Interface mutations in a nanobody designed against a DUF1840 domain-containing protein

The target was a DUF1840 domain-containing protein, or possibly one domain of it, from unclassified Betaproteobacteria. The site comprised β-strands bearing charged and hydrophobic side chains, together with adjoining loops.

Target sequence: MLVKFESPSSGPFITTQSVAEQLVKAMGKSDSLEGIIVSKEVKKTIQKLELKVRLEKNELEYSEKSKVKFSQRAFPLIKMLKRAELKNEFIFWREI

Starting nanobody (VHH) sequence: QVQLQESGGGLVQAGGSLRLSCAASGSINSIFSVDWDRQAPGKQRELVATINYGGFTYYADSVKGRFTISRDNAKNTVYLQMNSLKPEDTAVYYCNAVVFSKKGTFQRYWGQGTQVTVSS

Modelled complex:
């Protein structure tokens, strides 16, 4: 199954259920595949995602294992959130 | 309360066209996005098209180039123009919308669906 993230200020970002669950958990939300980040939460949500990206970067510098990078999976969502922050707008997601 | 009502479904021959409408009514402050989903018998519901209030659109690969989503803000209505219809487009089509109501609630609402049947 797929999950769609969307905001009035961006085109939609669509990803797999497993990636979406990882992203939603990193945003500090429940494991529900439908939800919202209201405009007042957007800045804090960006900070949460960017912290996880930074922690991943440090781990990979000391690891030889090849892994699907959280930063690559999160980049479209962080970009969407930053646009929403500028426009004082919302992010929604649902399973599609 | 907010209600969505689909219309425009029916029986059409392959290669034909239909236009679906999704009319929103009730205590609406703003509509942030409208999706068209479809569900064929025995299959999972799938996203067909989306439009948001910023004008961004999305289409599933299976309908890209044949279907066009559009909106009429004066009527609080979203349309799905379906051209070059194929038997595999046969499904119940549902609209759904993310709405901010006049009562200050923010949630997704669903219509009851309209049947589209494409005969060969």
């Amino acid at each position: 199954m797929l999950v769609k993230f969307e905001s009035p200020s961006s085109g939609p970002f669509i990803t797999t259920q497993s990636v979406a669950e990882q992203l939603v958990k990193a945003m500090g939300k429940s494991d529900s595949l439908e939800g919202i980040i209201v405009s007042k939460e957007v800045k804090k949500t960006i900070q949460k995602l960017e912290l996880k990206v930074r922690l991943e970067k440090n781990e990979l510098e000391y690891s030889e294992k090849s892994k699907v990078k959280f930063s690559q999976r999160a980049f479209p969502l962080i970009k969407m959130l930053k646009r929403a922050e500028l426009k004082n707008e919302f992010i929604f997601w649902r399973e599609i | 309360q907010v209600q969505l009502q689909e219309s425009g479904g029916g029986l059409v021959q392959a290669g034909g066209s239909l236009r679906l409408s999704c009319a929103a009514s009730g205590s609406i402050n703003s509509i942030f996005s409208v999706d068209w989903d479809r569900q064929a018998p025995g299959k999972q519901r799938e996203l067909v098209a989306t439009i948001n209030y910023g004008g961004f659109t999305y289409y599933a690969d299976s309908v890209k180039g044949r279907f066009t989503i559009s909106r009429d803000n004066a009527k609080n209505t979203v349309y799905l123009q379906m051209n070059s219809l194929k038997p595999e487009d046969t499904a119940v089509y549902y609209c759904n919308a993310v709405v901010f109501s006049k009562k200050g609630t923010f949630q997704r609402y669903w219509g009851q669906g309209t049947q589209v049947t494409v005969s060969s």

All structures and effects came from comparing computer predictions of the complex, and none was measured. Numbering is sequential along each chain, and residues belong to the nanobody unless assigned to the target.

In the starting model, Asp35 formed salt bridges with target Lys4 and Arg94, and Arg108 with target Glu6 and Glu34. CDR2 lay along the target's Ser7–Pro12 loop, while Val98 and Phe106 of CDR3 together covered target Ile36, Phe90 and Phe92. At each step, a script mutated the best design so far.

Step 1 examined Phe32→Leu + Asp35→Tyr + Asn96→Tyr + Arg108→Tyr, and predicted binding worsened greatly. The variant could not be placed reliably on the target. Neutral tyrosines cannot reproduce the salt bridges of Asp35 and Arg108, a plausible cause, although the contact of Phe32 with target Pro8 may also have suffered.

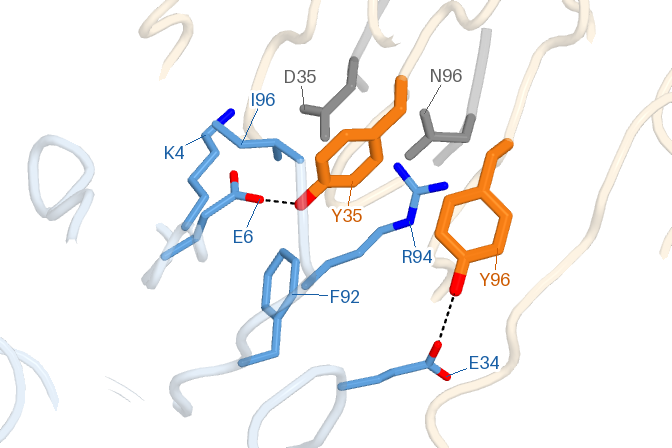
Asp35→Tyr and Asn96→Tyr near target Lys4, Glu6 and Arg94, with old side chains in gray, new ones in orange and target residues in blue. Dashes in these pictures mark polar contacts in a single prediction; some don't hold up in repeat predictions, and the text doesn't count them.

Applied to the starting design in step 2, Tyr53→Lys + Tyr58→Leu + Asn96→Asp was predicted to disfavor binding strongly. Tyr58 had rested against target Pro12 and Ile14, whereas Tyr53 and Asn96 only grazed the target. No dependable complex emerged, perhaps because aromatic packing was removed as new charges arrived at the interface.

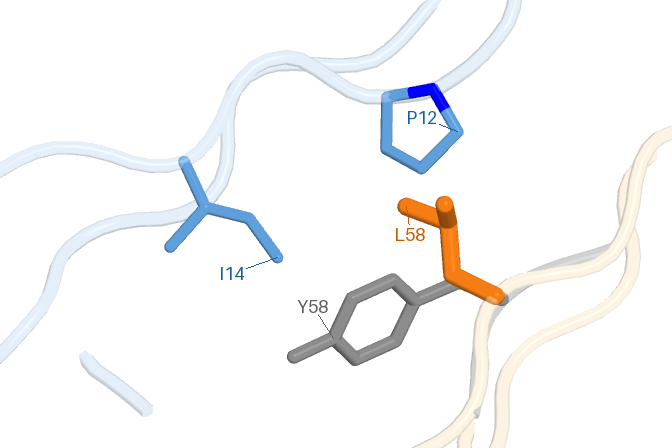
Tyr58→Leu, overlaid on the earlier pose, with target Pro12 and Ile14.

In step 3, modelled binding after Phe56→Ile + Phe100→Ile deteriorated sharply, and the nanobody's position became uncertain. Phe56 had lain against target Ser9, Ser10 and Gly11, while Phe100 had no persistent contact. Such small loop residues leave their backbone exposed, which a flat ring may cover better than a branched side chain.

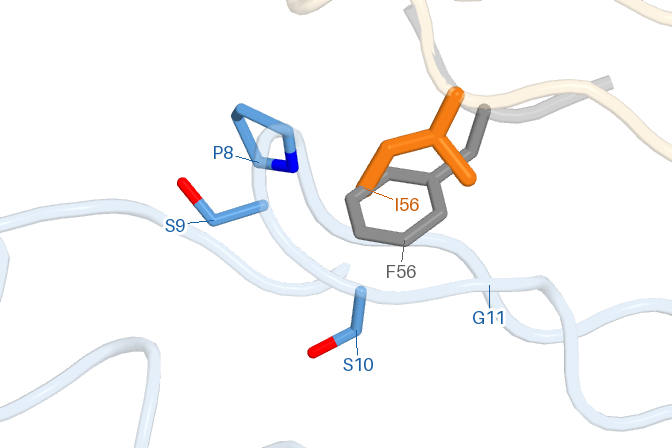
Phe56→Ile beside target Pro8, Ser9, Ser10 and Gly11.

Ser33→Thr + Gly104→Met, when placed in the starting design in step 4, shifted computed binding very unfavorably, leaving no well-defined complex. Ser33 had hydrogen-bonded to target Glu6, and Gly104 had no regular partner. Since threonine retains a hydroxyl, these contacts did not explain the result.

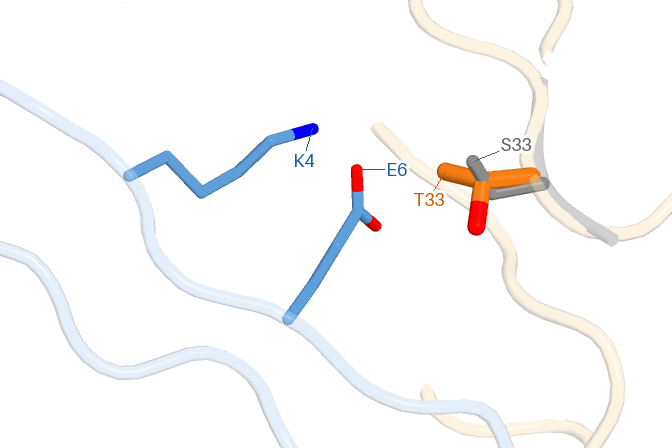
Ser33→Thr, overlaid on the earlier pose, with target Lys4 and Glu6.

Step 5 examined Phe32→Val + Gly54→Ser + Phe100→Ile, and predicted binding improved greatly. Val32 in CDR1 kept the contact with target Pro8 and also reached target Phe90 and Phe92, while Ile100 in CDR3 newly met target Phe90. Gly54 had only brushed target Pro8, but Ser54 hydrogen-bonded to its backbone through both side chain and main chain. Fuller hydrophobic packing and a better-anchored loop probably outweighed the lost contacts of Tyr58 with target Pro12 and Trp110 with target Arg94. All three mutations were carried forward.

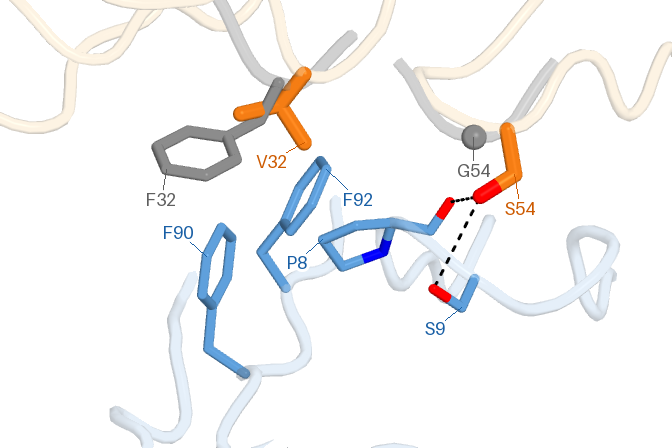
Phe32→Val and Gly54→Ser with target Pro8, Phe90 and Phe92.

Applied to this new design in step 6, Ser33→Arg + Asp35→Arg + Ser54→Asp + Asn96→Asp heavily disfavored modelled binding, and no pose could be trusted. Reversing the charge at position 35 would be expected to repel target Lys4 and Arg94. The hydroxyls that had bonded to target Glu6 and the Pro8 backbone were removed as well.

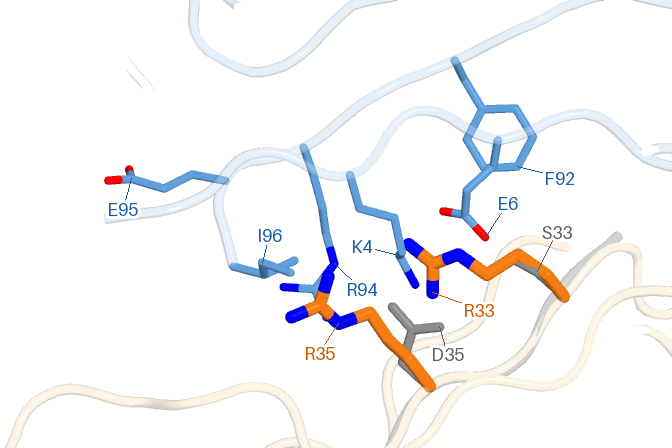
Asp35→Arg and Ser33→Arg, overlaid on the earlier pose, with target Lys4, Glu6 and Arg94.

In step 7, predicted binding after Ile31→Leu + Tyr53→Val improved, and both mutations were retained. Position 31 made no lasting contact in either form, and Val53 leaned on target Pro8 as the tyrosine had. Ser33 gained packing against target Phe92, while Ser54 kept only its side-chain bond to target Pro8. The benefit had no obvious direct source and may have reflected resettling of the loops.

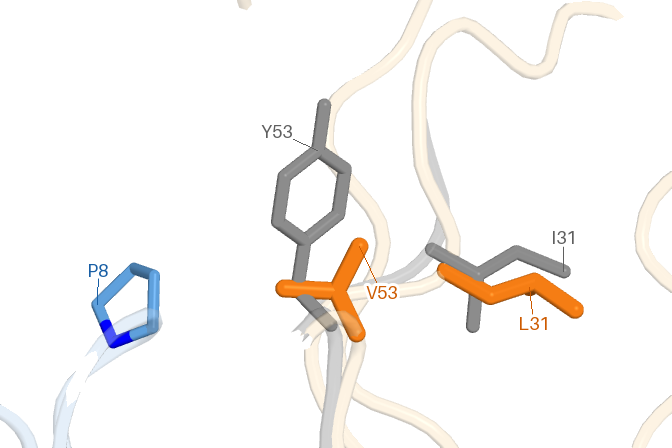
Tyr53→Val and Ile31→Leu with target Pro8.

Phe56→Ile + Gly104→Met + Phe106→Met, when placed in the best design so far in step 8, shifted computed binding very unfavorably. Ile56 touched target Ser10 and Gly11 but no longer Ser9, Met106 kept target Ile36 and Phe90 but lost Phe92, and Met104 found no steady partner. Val32 left target Pro8, although Tyr58 regained target Pro12. Thinner coverage of both the loop and the hydrophobic patch was a likely cause.

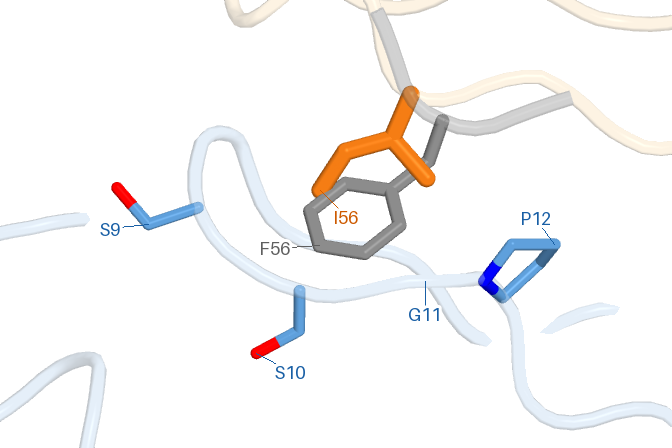
Phe56→Ile beside target Ser9, Ser10, Gly11 and Pro12.

Step 9 tested Asn52→Ser + Arg108→Tyr, and predicted binding worsened severely, with no reliable pose. The Asn52 amide had hydrogen-bonded to the backbone of target Ser7, Pro8 and Ser10, a span that serine is probably too short to bridge. Tyrosine at position 108 also withdrew the positive charge facing target Glu6 and Glu34.

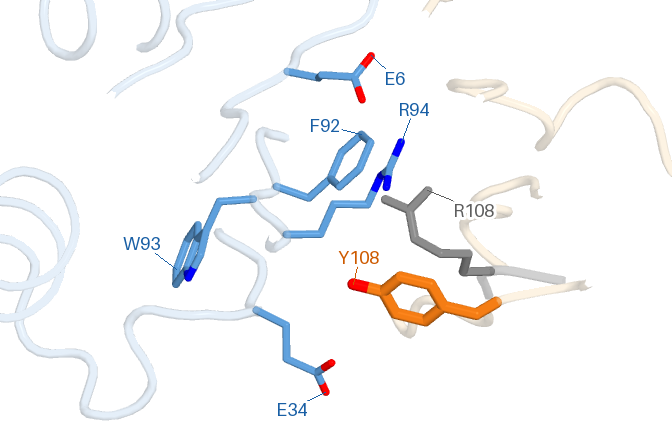
Arg108→Tyr with target Glu6, Glu34 and Arg94.

Applied in step 10, Phe106→His + Arg108→Gly strongly disfavored computed binding. The more polar His106 hydrogen-bonded to target Glu34 and stayed against target Phe92, but gave up target Ile36 and Phe90. Gly108 replaced none of the arginine's contacts, and Asp37 lost its salt bridge to target Arg94. New packing by Ile100 and a hydrogen bond from Asn96 to target Arg94 apparently did not compensate.

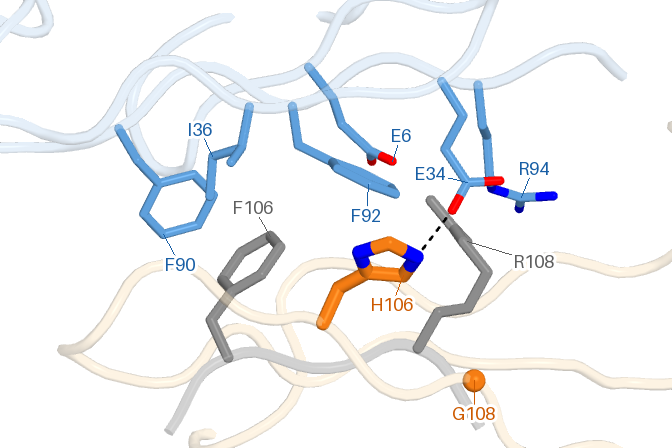
Phe106→His and Arg108→Gly with target Glu6, Glu34, Ile36, Phe90, Phe92 and Arg94.

In step 11, modelled binding after Ser33→Asn + Val53→Ile + Phe56→Val + Tyr58→Arg deteriorated greatly, and the complex was poorly defined. CDR2 lost the rings that had covered the target's Ser9–Gly11 stretch and Ile14, while asparagine may have fitted less well than serine beside target Glu6. These contributions could not be separated.

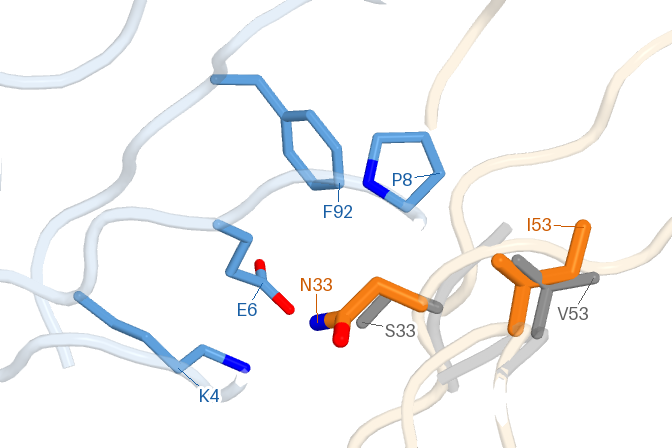
Ser33→Asn and Val53→Ile, overlaid on the earlier pose, with target Glu6, Pro8 and Phe92.

Asn52→Ile + Phe56→Tyr + Tyr58→Phe + Ile100→Thr, when introduced in step 12, shifted predicted binding unfavorably, and the nanobody adopted a different pose. Ile52 now met target Phe92, Tyr56 lay on target Glu34, Gly35 and Ile36, and Phe58 touched target Ile36 and Val38. Thr100 lost the contact with target Phe90. An isoleucine side chain cannot form the hydrogen bonds of Asn52, which may have helped release CDR2 from the target loop.

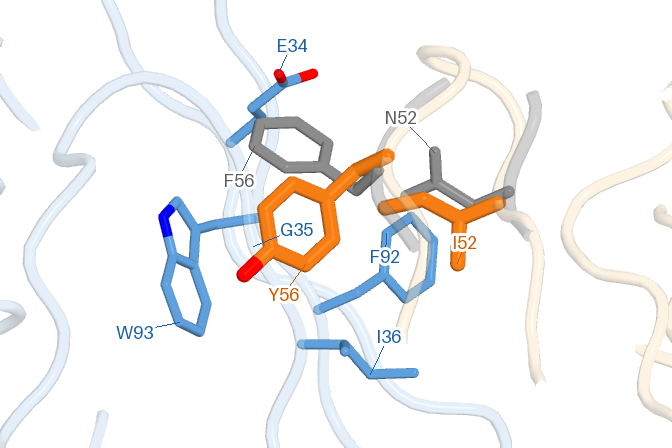
Phe56→Tyr and Asn52→Ile, with the old nanobody overlaid on the variant's pose, near target Glu34, Ile36 and Phe92.

Step 13 examined Asp35→Thr + Ser54→Asp + Val98→Phe, and computed binding became far worse, without a credible pose. Threonine removed the charge paired with target Lys4 and Arg94, and an aspartate side chain cannot normally donate a hydrogen bond to the target Pro8 backbone. Phenylalanine may also have been too large where Val98 had met target Phe92.

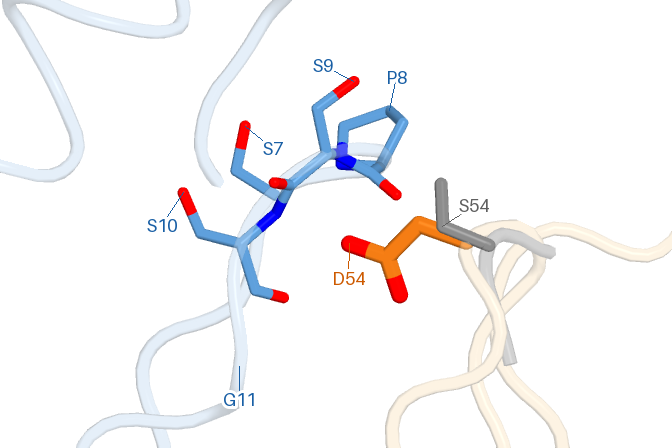
Ser54→Asp, overlaid on the earlier pose, beside target Ser7 through Gly11.

Applied to the best design so far in step 14, Ser33→Ile + Ser54→Tyr + Phe56→Ser was predicted to disfavor binding strongly. Bulky residues replaced the serines bonded to target Glu6 and Pro8, and a small one replaced the ring covering the target loop. The arrangement of the chains was unresolved, possibly reflecting both crowding and lost packing.

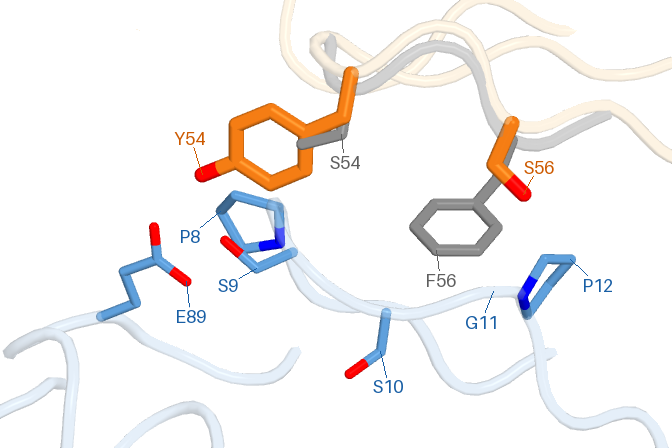
Ser54→Tyr and Phe56→Ser, overlaid on the earlier pose, beside target Pro8 through Pro12.

In step 15, expected binding after Asp35→Lys + Asn52→Lys + Phe56→Leu deteriorated sharply, and no convincing complex was obtained. Lys35 would face like charges at target Lys4 and Arg94. The other mutations removed the amide and ring that had held the target loop, so both regions were probably disturbed.

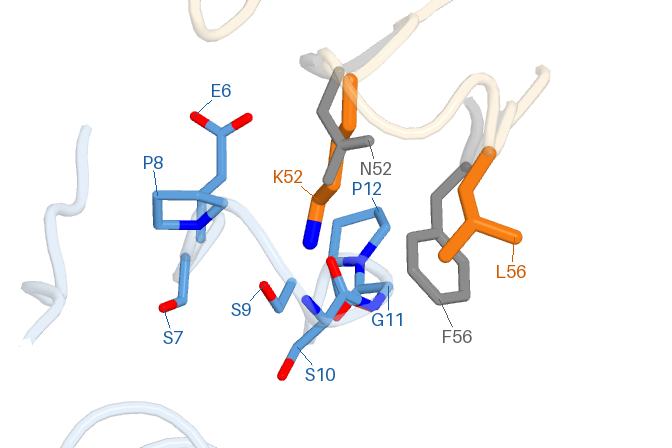
Asn52→Lys and Phe56→Leu, overlaid on the earlier pose, beside target Glu6 through Pro12.

Ser33→Leu + Thr50→Leu + Arg108→Pro, when introduced in step 16, shifted modelled binding very unfavorably and left the pose in doubt. Ser33 and Thr50 had hydrogen-bonded to target Glu6 and Lys4, respectively, and Arg108 had paired with target Glu6 and Glu34. Nonpolar replacements presumably left these charges poorly satisfied, and proline may have distorted CDR3.

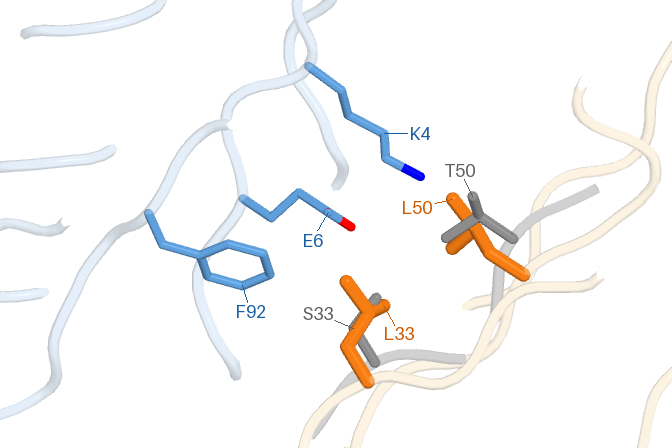
Ser33→Leu and Thr50→Leu with target Lys4, Glu6 and Phe92.

Step 17 tested Asn29→Ser + Ser33→Thr + Gly104→Met + Phe106→Met, and predicted binding improved, so all four were carried forward. Position 29 still made no steady contact. Thr33 kept the hydrogen bond to target Glu6 and added packing against it. Met104 reached target Val38 and Phe90, while Met106 retained target Ile36 and Phe92 and exchanged target Phe90 for Glu34 and Arg94. Thr50, Val98 and Ile100 also gained packing, although Val32 left target Pro8 and Asp37 lost its salt bridge. The flexible methionines may have shared out the hydrophobic surface. Three of these mutations had appeared in the unfavorable steps 4 or 8, suggesting that their value depended on the accompanying changes and casting further suspicion on Phe56→Ile.

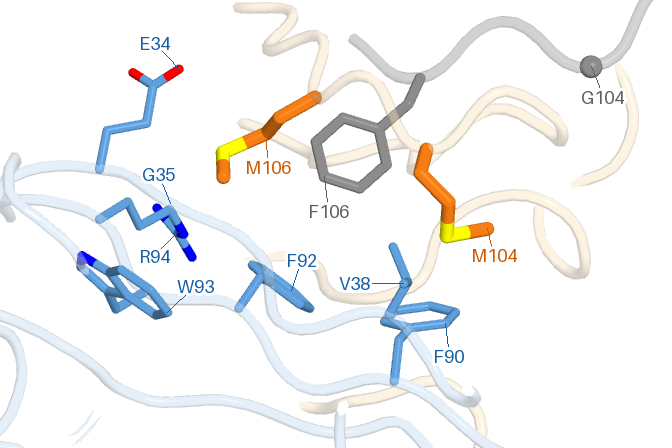
Phe106→Met and Gly104→Met, with the old nanobody overlaid on the variant's pose, near target Glu34, Val38, Phe90, Phe92 and Arg94.

Applied to that design in step 18, Ser54→Lys + Arg108→Trp greatly disfavored computed binding, and the nanobody could not be positioned with confidence. By then, Arg108 lay against target Arg94 and hydrogen-bonded to the target Glu95 backbone. A rigid indole might not preserve that geometry, and lysine removed the hydroxyl bonded to target Pro8.

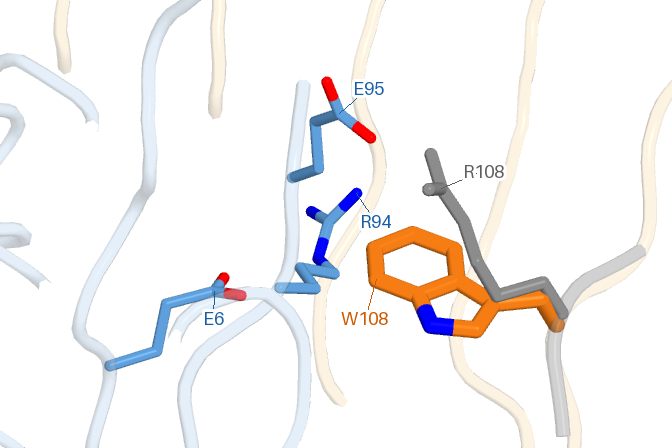
Arg108→Trp, overlaid on the earlier pose, with target Glu6, Arg94 and Glu95.

In step 19, predicted binding after Val53→Phe + Phe56→Tyr + Val98→Thr deteriorated greatly. Phe53 lost the valine's contact with target Pro8, the more polar Thr98 kept target Phe92 but not Arg94, and Arg108 lost its bond to target Glu95. Tyr56 preserved the loop packing and added a hydrogen bond to the target Ser9 backbone, so the other two mutations seemed the likelier causes.

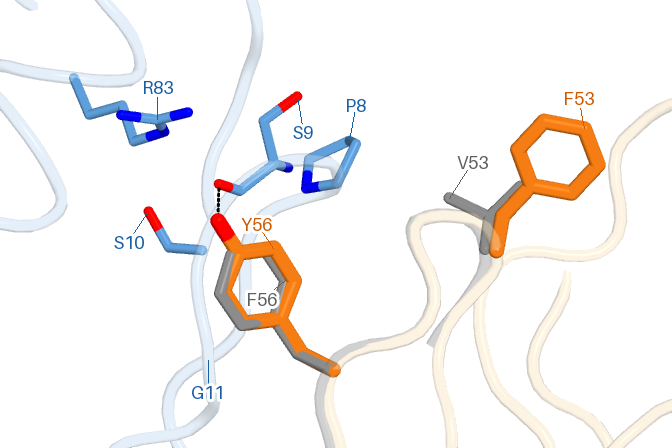
Phe56→Tyr and Val53→Phe with target Pro8, Ser9, Ser10 and Gly11.

The best design overall was that of step 17, which also carried the mutations of steps 5 and 7. Its interface was modelled with confidence, and its predicted binding was far better than that of the starting nanobody.

Final sequence: QVQLQESGGGLVQAGGSLRLSCAASGSISSLVTVDWDRQAPGKQRELVATINVSGFTYYADSVKGRFTISRDNAKNTVYLQMNSLKPEDTAVYYCNAVVISKKMTMQRYWGQGTQVTVSS

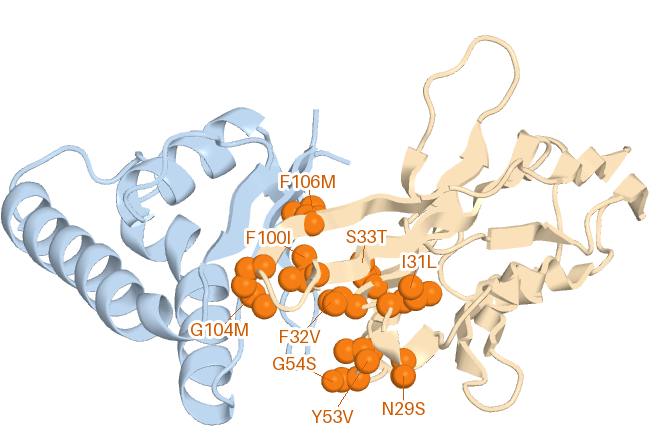
The final complex, with the target in pale blue, the nanobody in pale orange and side chains that differ from the start as orange spheres.

Because no mutation was tested alone, the preferences at individual positions remained inferences. Against the target's charged strands, the predictions favored Asp35 opposite target Lys4 and Arg94, small hydroxyl-bearing residues at positions 33 and 50 for target Glu6 and Lys4, and Arg108 alongside target Arg94 and Glu95. Along the target loop, they favored backbone hydrogen bonds from Asn52 and Ser54, a compact valine at position 53 and a flat ring at position 56, with Tyr58 on nearby target Ile14. Over target Ile36, Val38, Phe90 and Phe92, they favored the branched or flexible hydrophobic combination of Val32, Val98, Ile100, Met104 and Met106. The changes to avoid, according to the predictions, were removing or reversing the charge at position 35, replacing Asn52 or Arg108, losing the ring at position 56, and putting bulky or charged side chains at positions 33 and 54.